Q: The target is a nucleotidyltransferase domain-containing protein from a Gammaproteobacteria bacterium, and the binder is a 70-residue minibinder of three helices.
Target sequence: MLHATFLRGFRRTWDLRLESAILYGSRARGEGRLDSDADLTLIIAEGAADWQLVGNLAELAYDVFLDGGILIQPVPISLRDWVNPERYPRPGFLRNVARDGIVL
Starting binder sequence: QLSLEEYSKQQEFVKKKLEKMVEKAGKKASPKDIKKMMQMVQRLLSSVPDSDEEGAELIKQFMKLMAEAQ

In silico complex, binder last:
């Protein structure tokens, strides 16, 4: 529900850059509480995250939190890093998202 | 790689977003809500490559703004 609201907001400006969105963490494992944060990996096309992207993500996540009481924890990952996880600083994280995540 | 002018514009853009978030939080944001927001912002700023120093400065500014809003 709230991750869908977040994604609609994000796509208004960034649709061409969003390759995939993956829910992970406790909600994806079925261990989340009603009030748990929603961990959301955003696979972004055409380069790495920049300040403009992360600023918009922070504001949008907070707006959704104010409306619905659940905080979206967005993590932007470039498509290059996603397909080459061994080069990412935390490759175990990307492997866990790939193994356990729910593509939205 | 971004030029100094481009970095400056992007940093100002992020600062404006953080200021807006503090304004929306108002005087009555709970300590729990503040902690969640700070953790989310910290993770996001850490996701920008080769930017640890700039990210740390933005976090410091955000923490100051949140404390002043209390």
């Amino acid at each position: 529900m709230l991750h869908a609201t977040f994604l609609r907001g994000f796509r208004r400006t960034w649709d061409l850059r969003l390759e995939s969105a993956i829910l992970y963490g406790s909600r994806a494992r079925g261990e989340g509480r009603l009030d748990s944060d929603a961990d959301l990996t955003l696979i972004i096309a055409e380069g790495a995250a920049d300040w403009q992207l992360v600023g918009n993500l922070a504001e949008l996540a907070y707006d959704v939190f104010l409306d619905g009481g659940i905080l979206i924890q967005p993590v932007p990952i470039s498509l290059r890093d996603w397909v080459n996880p061994e080069r990412y600083p935390r490759p175990g994280f990307l492997r866990n998202v790939a193994r356990d995540g729910i593509v939205l | 790689q971004l030029s100094l002018e481009e970095y400056s514009k992007q940093q100002e853009f992020v600062k404006k977003k953080l200021e807006k978030m503090v304004e929306k939080a108002g005087k009555k944001a709970s300590p729990k809500d503040i902690k969640k927001m700070m953790q989310m912002v910290q993770r996001l700023l850490s996701s920008v490559p080769d930017s640890d120093e700039e990210g740390a400065e933005l976090i410091k500014q955000f923490m100051k703004l949140m404390a002043e809003a209390q």
What kind of protein is this, and where does the binder sit?

A: Proteins with this fold typically transfer a nucleotide onto another molecule. The binder covers a target helix running from W51 to L66, plus the neighbouring strand residues I72 to I77 and nearby loops. The site is mostly greasy, with W51 exposed at one end and the acidic residues D37, E59 and D63 around it. In the starting model, binder helix 1 lies along the target helix, with K17, K20 and K24 facing acids. Helix 2 places M40 and L44 over A58 and P74, and helix 3 touches W51. Every structure here is a computer model, and every effect on binding is an estimate from such models that no experiment has tested.

Q: The first trial combines Q10M and M21I on helix 1 with R43Y and L44N on helix 2. Is this variant better, worse or the same as the baseline for binding the target?

A: Much worse, by prediction. In the baseline, the binder's Q10 packs against W51, M21 against A58, E59 and Y62, and L44 against L57, A58, P74 and P76, while R43 only grazes the target. The variant has no dependable placement, so its new contacts can't be read. One likely factor is N44, a polar side chain where a greasy one was buried, but four mutations came together. The baseline stays.

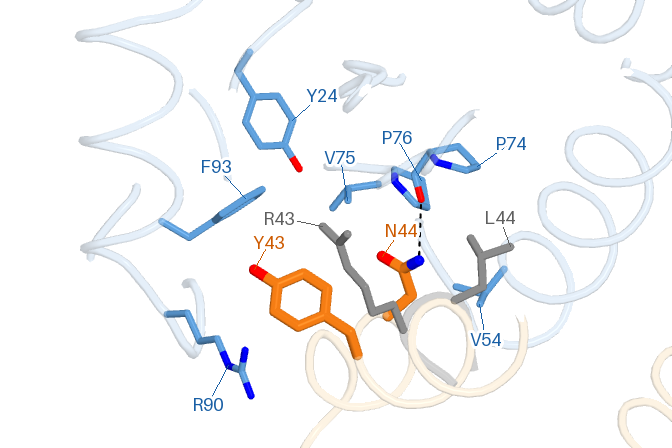
L44N and R43Y, old side chains in gray and new in orange, with target residues including V54, P74 and P76 in blue. In every panel, a dashed line is a polar contact in that particular model; the text counts only contacts that most of the models share.

Q: The next trial is F13Y+V14Q, both on helix 1. Is this version a better binder than the baseline?

A: No, it's predicted to be a poorer one. F13 packs on the target's Q52 and N56, and Y13 loses that contact. V14 packs on W51, which Q14 only grazes. The binder's Q10 and S51 also come away from W51. Polar glutamine is probably a weaker partner for that large aromatic ring, though the pair can't be separated. The baseline is unchanged.

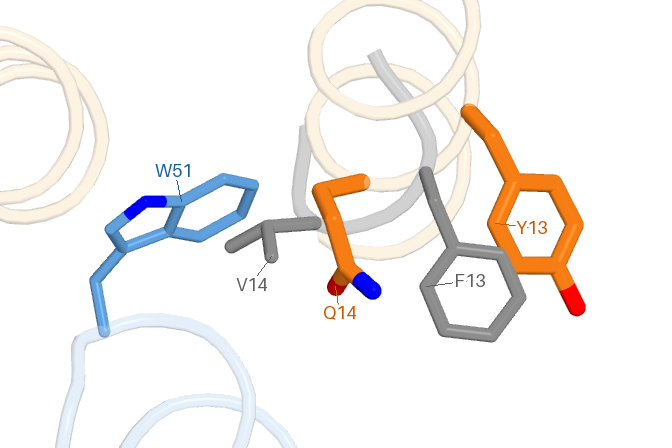
F13Y and V14Q near the target's W51, with the old binder laid onto the new pose.

Q: How does K28R+A29S+L45F+S47F affect the thermodynamic favourability of binding? The first two sit at the end of helix 1 and in the loop after it, the others on helix 2.

A: It is predicted to go up. K28 and A29 had no steady contact; now R28 packs on the target's L66 and S29 hydrogen-bonds to Y62. F45 keeps L45's contact with W51 and adds V54, while F47 reaches V75 as well as P76. Larger aromatic side chains plausibly cover more of this greasy surface, but credit can't be divided among the four. All four carry forward into the new baseline.

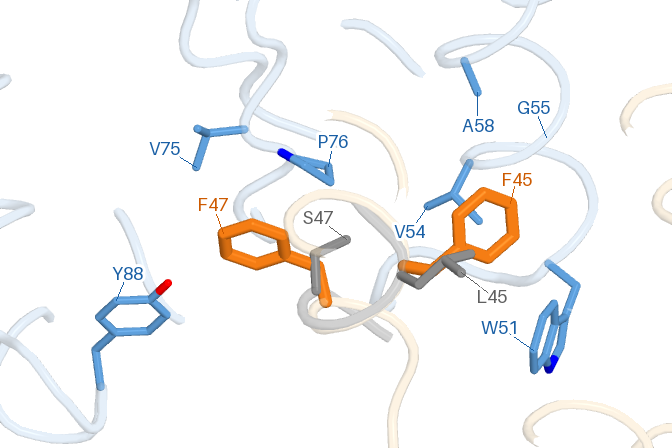
L45F and S47F beside target residues including W51, V54, V75 and P76.

Q: On that baseline comes F13S+K36Y, on helices 1 and 2. Is the variant better, worse or the same?

A: About the same, by prediction. S13 loses F13's packing on Q52 and N56, and the binder's K17 loses its hydrogen bond to N56. Y36 gives up K36's salt bridge with the target's D37 but packs on L71. The greasy contact may make up for the lost charge pair, though the pairing leaves that open. Neither mutation is kept.

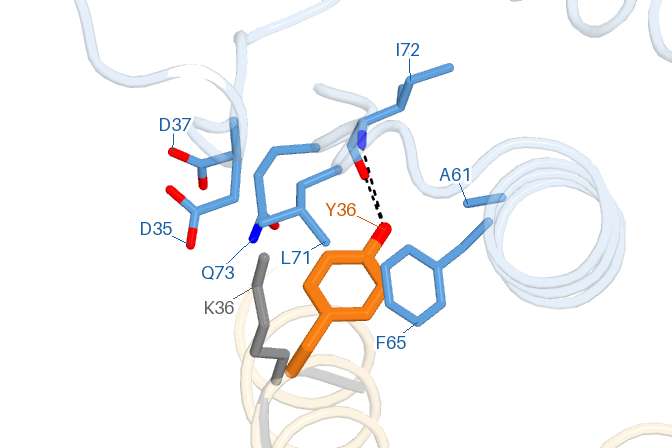
K36Y near target residues including D37 and L71.

Q: L44I+F45L changes two neighbours on helix 2. Is it a better binder than the baseline?

A: No, a poorer one is predicted. I44 touches the same target residues as L44 did (V54, L57, A58, P74 and P76), and L45 still meets W51 and V54. Nearby, the binder's F47 trades P76 for I77 and F93, and P49 leaves A48. Leucine is smaller than phenylalanine and lacks its ring, which may matter beside W51, but the contact lists don't settle it. The baseline stands.

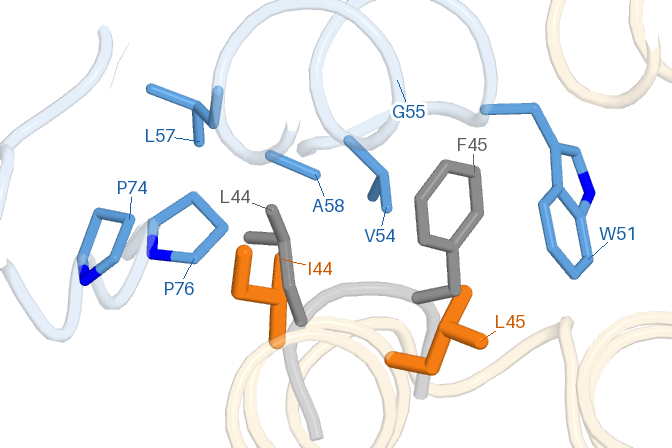
L44I and F45L among target residues including W51, V54, A58 and P74.

Q: How is the favourability of binding affected by A25V+M40N, on helices 1 and 2?

A: It is predicted to go down. A25's backbone hydrogen bond to the target's Y62 gives way to side-chain packing by V25. M40 spans A58, A61, L71, Q73 and P74, whereas N40 keeps only L71. A short polar side chain probably can't replace methionine's broad greasy contact, though V25 may share the blame. Both are dropped.

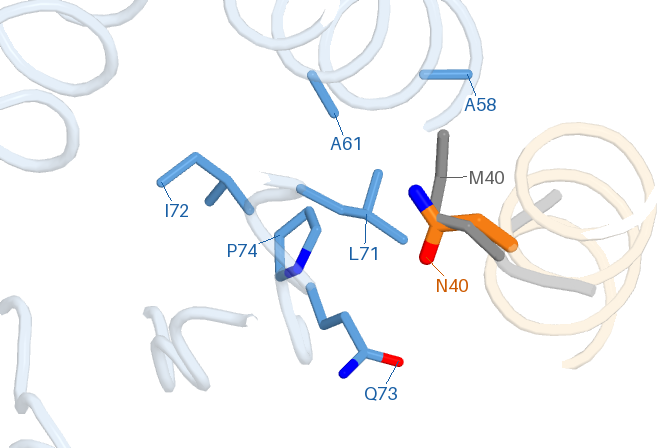
M40N near the target's A58, A61, L71, I72, Q73 and P74.

Q: F13K+F45S removes an aromatic ring from helix 1 and another from helix 2. Better, worse or the same as the baseline?

A: The same, near enough, in the predictions. K13 makes no steady contact, and S45 holds on to W51 but loses V54. Elsewhere the binder's V14 gains Q52 and F47 gains I77, which may offset the losses. So small a change is surprising, and the contacts don't fully explain it. The baseline keeps both phenylalanines.

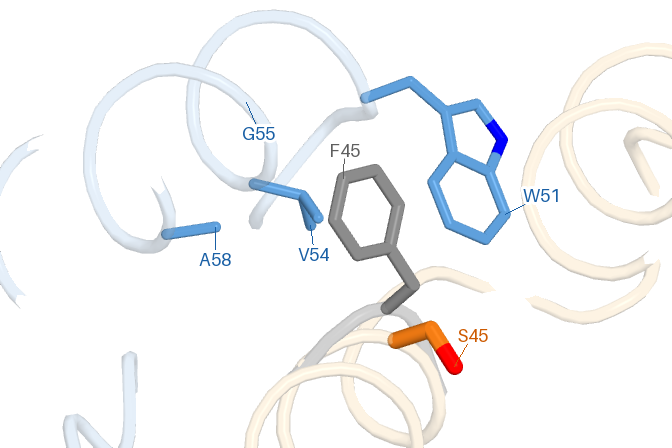
F45S with the target's W51, V54, G55 and A58.

Q: F45Y+A56G pairs a helix 2 mutation with one on helix 3. Does it make a better binder?

A: No, the prediction is for a poorer one. Y45 still packs on the target's W51 but not on V54. Position 56 has no steady contact before or after, though glycine could loosen helix 3. Losing V54 is not a sufficient reason, since S45 lost it too, in another pairing, at little predicted cost. The cause stays open, and the baseline is unchanged.

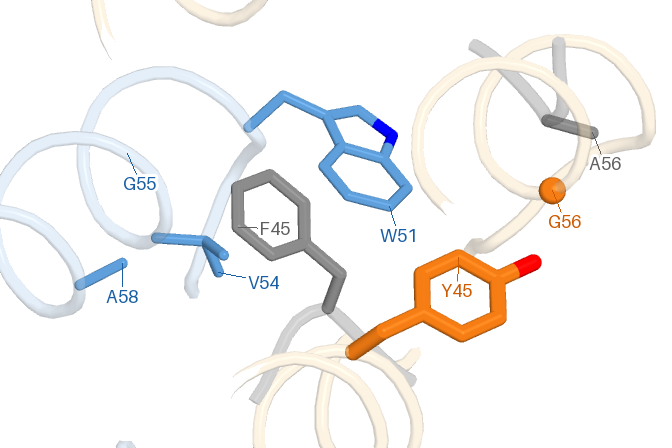
F45Y and A56G, with the target's W51, V54, G55 and A58.

Q: What does K17M+R28M+S29N+F45G do to the favourability of binding? It spans helix 1, the following loop and helix 2.

A: It is predicted to fall sharply, and the model no longer places the binder reliably. At stake are K17's salt bridge with the target's E59 and hydrogen bond to N56, R28's packing on L66, S29's hydrogen bond to Y62, and F45's packing on W51 and V54. Uncharged M17 can't pair with E59, and G45 has no side chain to offer, so both are plausible contributors. None of the four is kept.

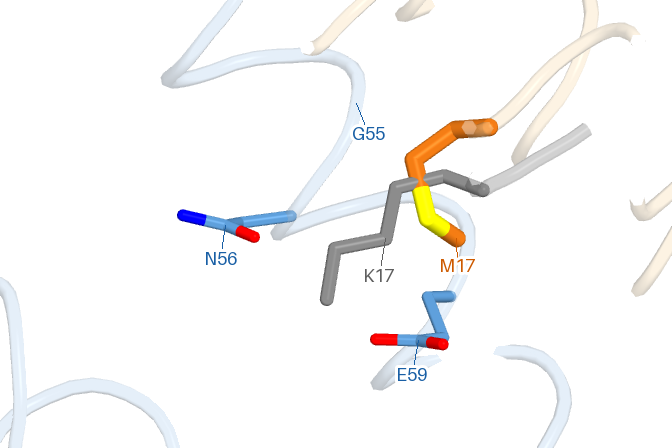
K17M laid onto the earlier design's pose, near the target's G55, N56 and E59.

Q: M40S+V41I alters two adjacent residues on helix 2. Is this variant better, worse or the same?

A: Worse, by prediction. S40 replaces M40's packing across A58, A61, L71, Q73 and P74 with a single hydrogen bond to Q73. I41 packs on A58, which V41 only grazed. The binder's R43 also loses its salt bridge with D39. The small polar serine probably leaves greasy surface uncovered, which I41's gain doesn't appear to repay. The baseline keeps M40 and V41.

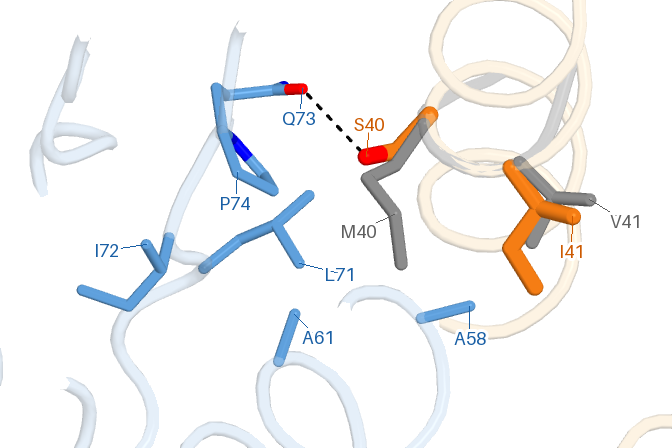
M40S and V41I near the target's A58, A61, L71, I72, Q73 and P74.

Q: L44Y is a single mutation in the middle of helix 2. Does it give a better binder than the baseline?

A: No, a far poorer one is predicted. L44 packs among V54, L57, A58, P74 and P76 of the target; with Y44 the model finds no trustworthy placement. Tyrosine is bulkier and carries a polar hydroxyl, so it probably doesn't fit where leucine did. With nothing else changed, the predicted loss belongs to this mutation. L44 stays.

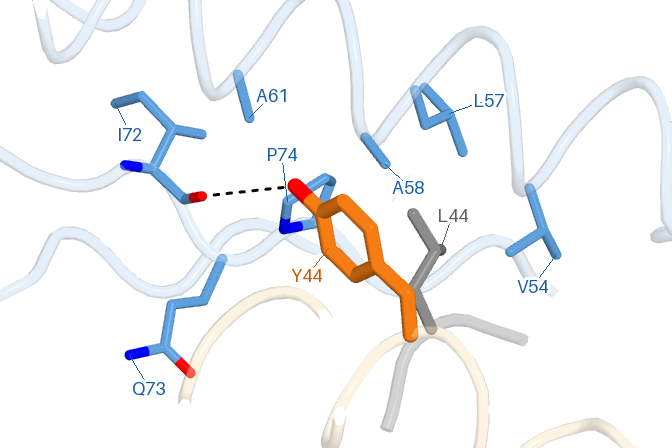
L44Y near target residues including V54, L57, A58 and P74.

Q: How does Y7I+M40K+F45G+G55W, spread over all three helices, affect the favourability of binding?

A: It is predicted to drop by a large margin, and the binder settles in a shifted pose. I7 and W55 now pack on the target's W51, which Y7 and G55 only grazed. Against that, K40 and G45 make no steady contact, and the hydrogen bonds from A25's backbone and from S29 to Y62 vanish. Losing two greasy contacts on helix 2 likely outweighs the gains at W51, but four mutations are mixed here. The baseline holds.

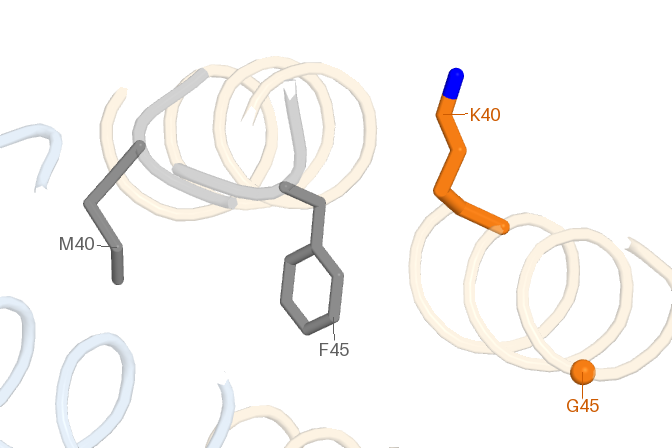
M40K and F45G, with the old binder laid onto the new pose and no target residue close enough to be drawn.

Q: Q11V+A25G returns to helix 1. Better, worse or the same as the baseline?

A: Better, by prediction. V11 grazes the target's W51 much as Q11 did, and G25 keeps the backbone hydrogen bond to Y62. The changes appear around them: the binder's Q10 and L58 now pack on W51, and K24 adds a salt bridge with E59 while losing its packing on Y62. Small G25 may let helix 1 sit more comfortably, but the contacts don't prove it or separate the two mutations. Both join the baseline.

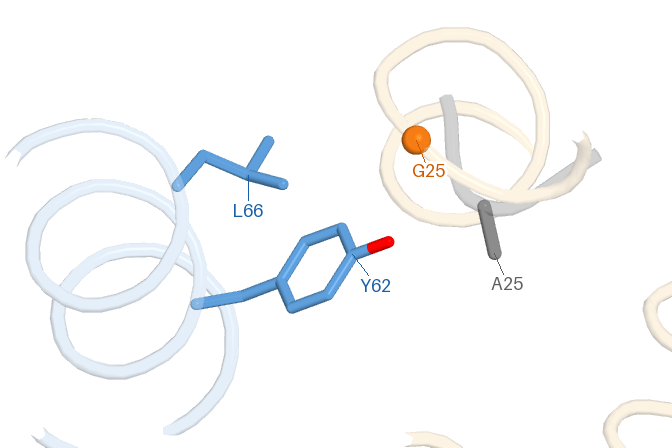
A25G near the target's Y62 and L66.

Q: V48Q changes one residue in the loop between helices 2 and 3. Is it a better binder?

A: No, it's predicted to be poorer. V48 packs on the target's D50, W51 and V54, and Q48 loses D50. Farther off, G25's backbone hydrogen bond to Y62 and R43's salt bridge with D39 disappear, and F47 swaps P76 for R90 and F93. Glutamine's polarity probably suits this greasy spot less well than valine. V48 remains.

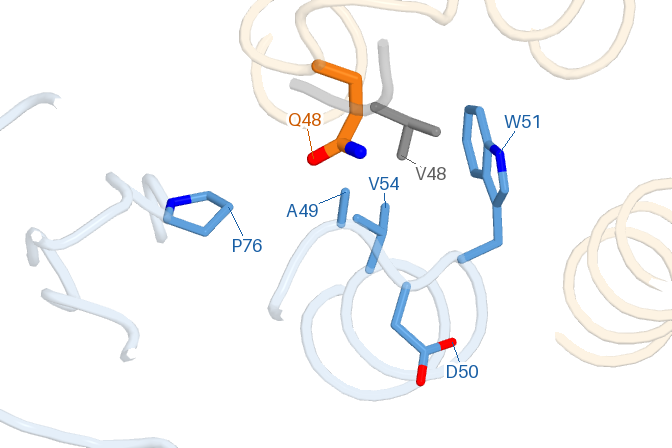
V48Q near the target's A49, D50, W51, V54 and P76.

Q: How is the favourability of binding affected by V11L+F13K+M21Q+K24H, all on helix 1?

A: A large drop is predicted. H24 makes no steady contact, losing K24's salt bridges with the target's E59 and D63. Q21 gives up A58, E59 and Y62 for L66, while L11 loses its light touch on W51 and K13 moves from Q52 and N56 to E59. The binder's K17 now pairs with D63. Histidine is usually less positively charged than lysine, which may hurt beside two acids, though no single mutation can be blamed. The baseline is unchanged.

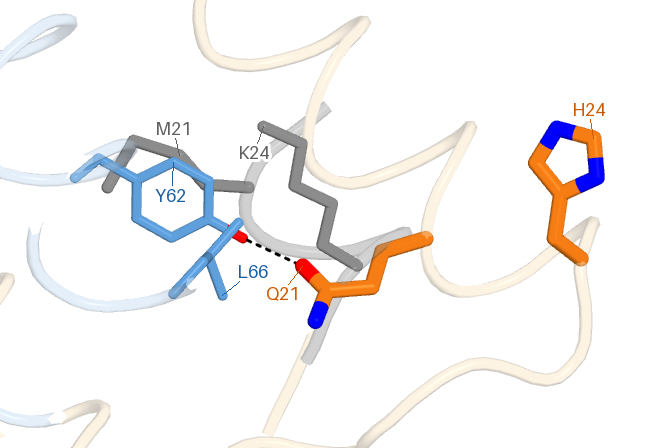
M21Q and K24H near the target's Y62 and L66, with the old binder laid onto the new pose.

Q: K36R+V48H joins a helix 2 mutation to one in the following loop. Better, worse or the same?

A: Worse, in the predictions. R36 keeps the salt bridge with the target's D37. H48 still packs on D50 and W51 and hydrogen-bonds to W51, but it loses V54. The binder's Q10 stops packing on W51, as does S51. The new hydrogen bonds may not repay the lost greasy contact. This pair alone doesn't show which mutation is at fault, and neither is kept.

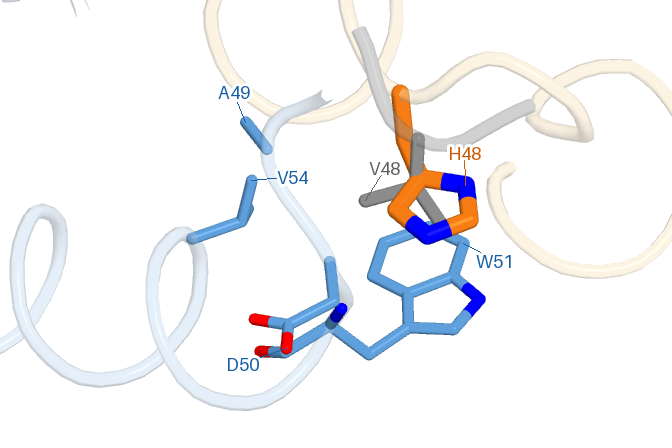
V48H near the target's A49, D50, W51 and V54.

Q: K17I+R43K alters a charged residue on each of helices 1 and 2. Is it a better binder than the baseline?

A: No, a much poorer one is predicted. I17 packs on G55, A58 and E59 but loses K17's salt bridge with E59 and hydrogen bond to N56. K43 loses R43's salt bridge with D39 and hydrogen bond to Y24. Lost charge pairing is the likely theme, with the share of each mutation unknown. The baseline keeps K17 and R43.

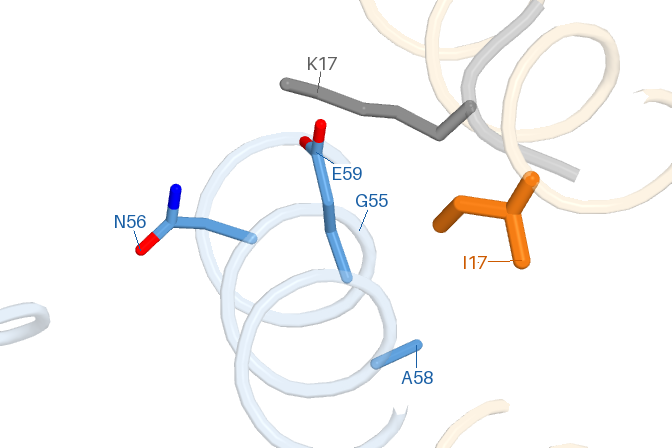
K17I near the target's G55, N56, A58 and E59.

Q: What happens to the favourability of binding with Q10Y+D33F+V41M+S51M, across all three helices?

A: It is predicted to go down a long way. Yet Y10 and M51 still pack on the target's W51, F33 adds Y62 to F65, and M41 gains A58. The visible losses are modest: K17's packing on E59, M37's on F65 and M40's on A61. Four larger side chains may crowd the interface, but the contacts don't really explain so large a fall. None is adopted.

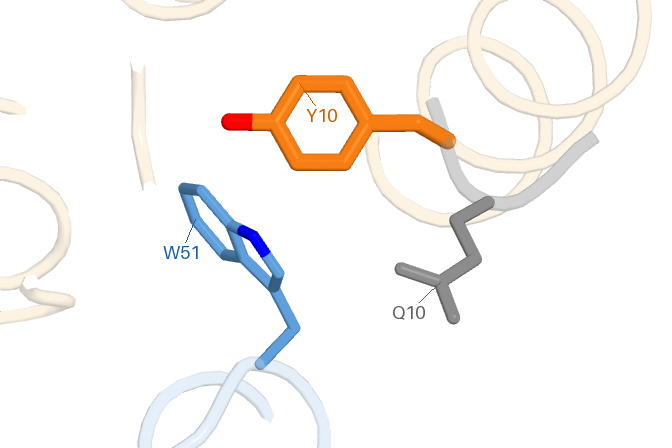
Q10Y near the target's W51, with the old binder laid onto the new pose.

Q: K36R is now tried alone on helix 2. Is it better, worse or the same as the baseline?

A: Better, by prediction. R36 keeps K36's salt bridge with the target's D37 and also packs on L71. Arginine holds the positive charge on a larger side chain, which probably lets it serve both neighbours. It also suggests that V48H was the costly half of the earlier pair. K36R carries forward.

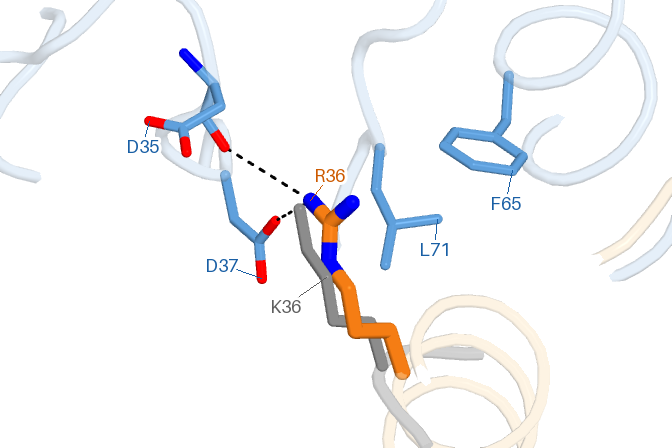
K36R near the target's D35, D37, F65 and L71.

Q: Which design is the overall best, and how does it compare with the start?

A: It is this last one, carrying Q11V, A25G, K28R, A29S, K36R, L45F and S47F. It is predicted to bind far better than the starting design.
Final binder sequence: QLSLEEYSKQVEFVKKKLEKMVEKGGKRSSPKDIKRMMQMVQRLFSFVPDSDEEGAELIKQFMKLMAEAQ

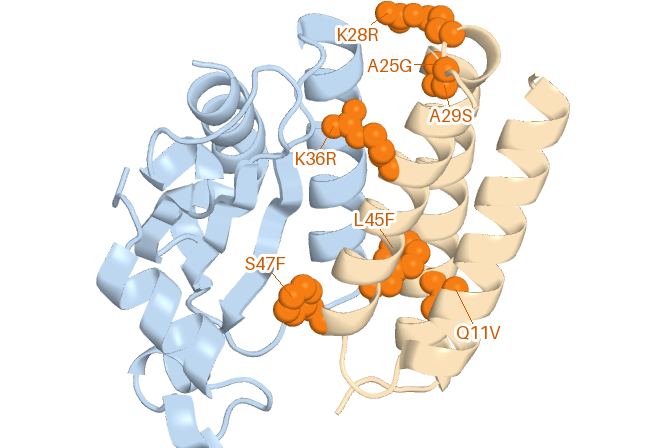
The whole final complex, with the target in pale blue, the binder in pale orange and the side chains that differ from the start as orange spheres.

Q: What, then, does this target want from a binder?

A: The predictions favor a greasy core ringed by well-placed positive charge. On helix 2, L44 is the clearest anchor: tyrosine alone ruins the modelled placement, and asparagine and isoleucine appear only in losing combinations. M40 wants to stay long and greasy, since asparagine, serine and lysine all accompany losses. In the loop, V48 is favored over glutamine, and probably over histidine.

Around W51, Q10, V14 and F45 all contribute packing. F45 arrived in a winning group, but its own value is uncertain, because serine there came with almost no predicted change. F13 looks similarly tolerant of serine or lysine.

For charge, the acids favor K17 and K24 on helix 1 and R43 on helix 2, though each was replaced only alongside other mutations. At position 36, arginine beats lysine on its own. Near Y62, glycine at 25 and serine at 29 keep useful hydrogen bonds, both having arrived in winning groups. What to avoid is polar or oversized side chains in the greasy centre, and neutral ones facing E59, D63 or D39.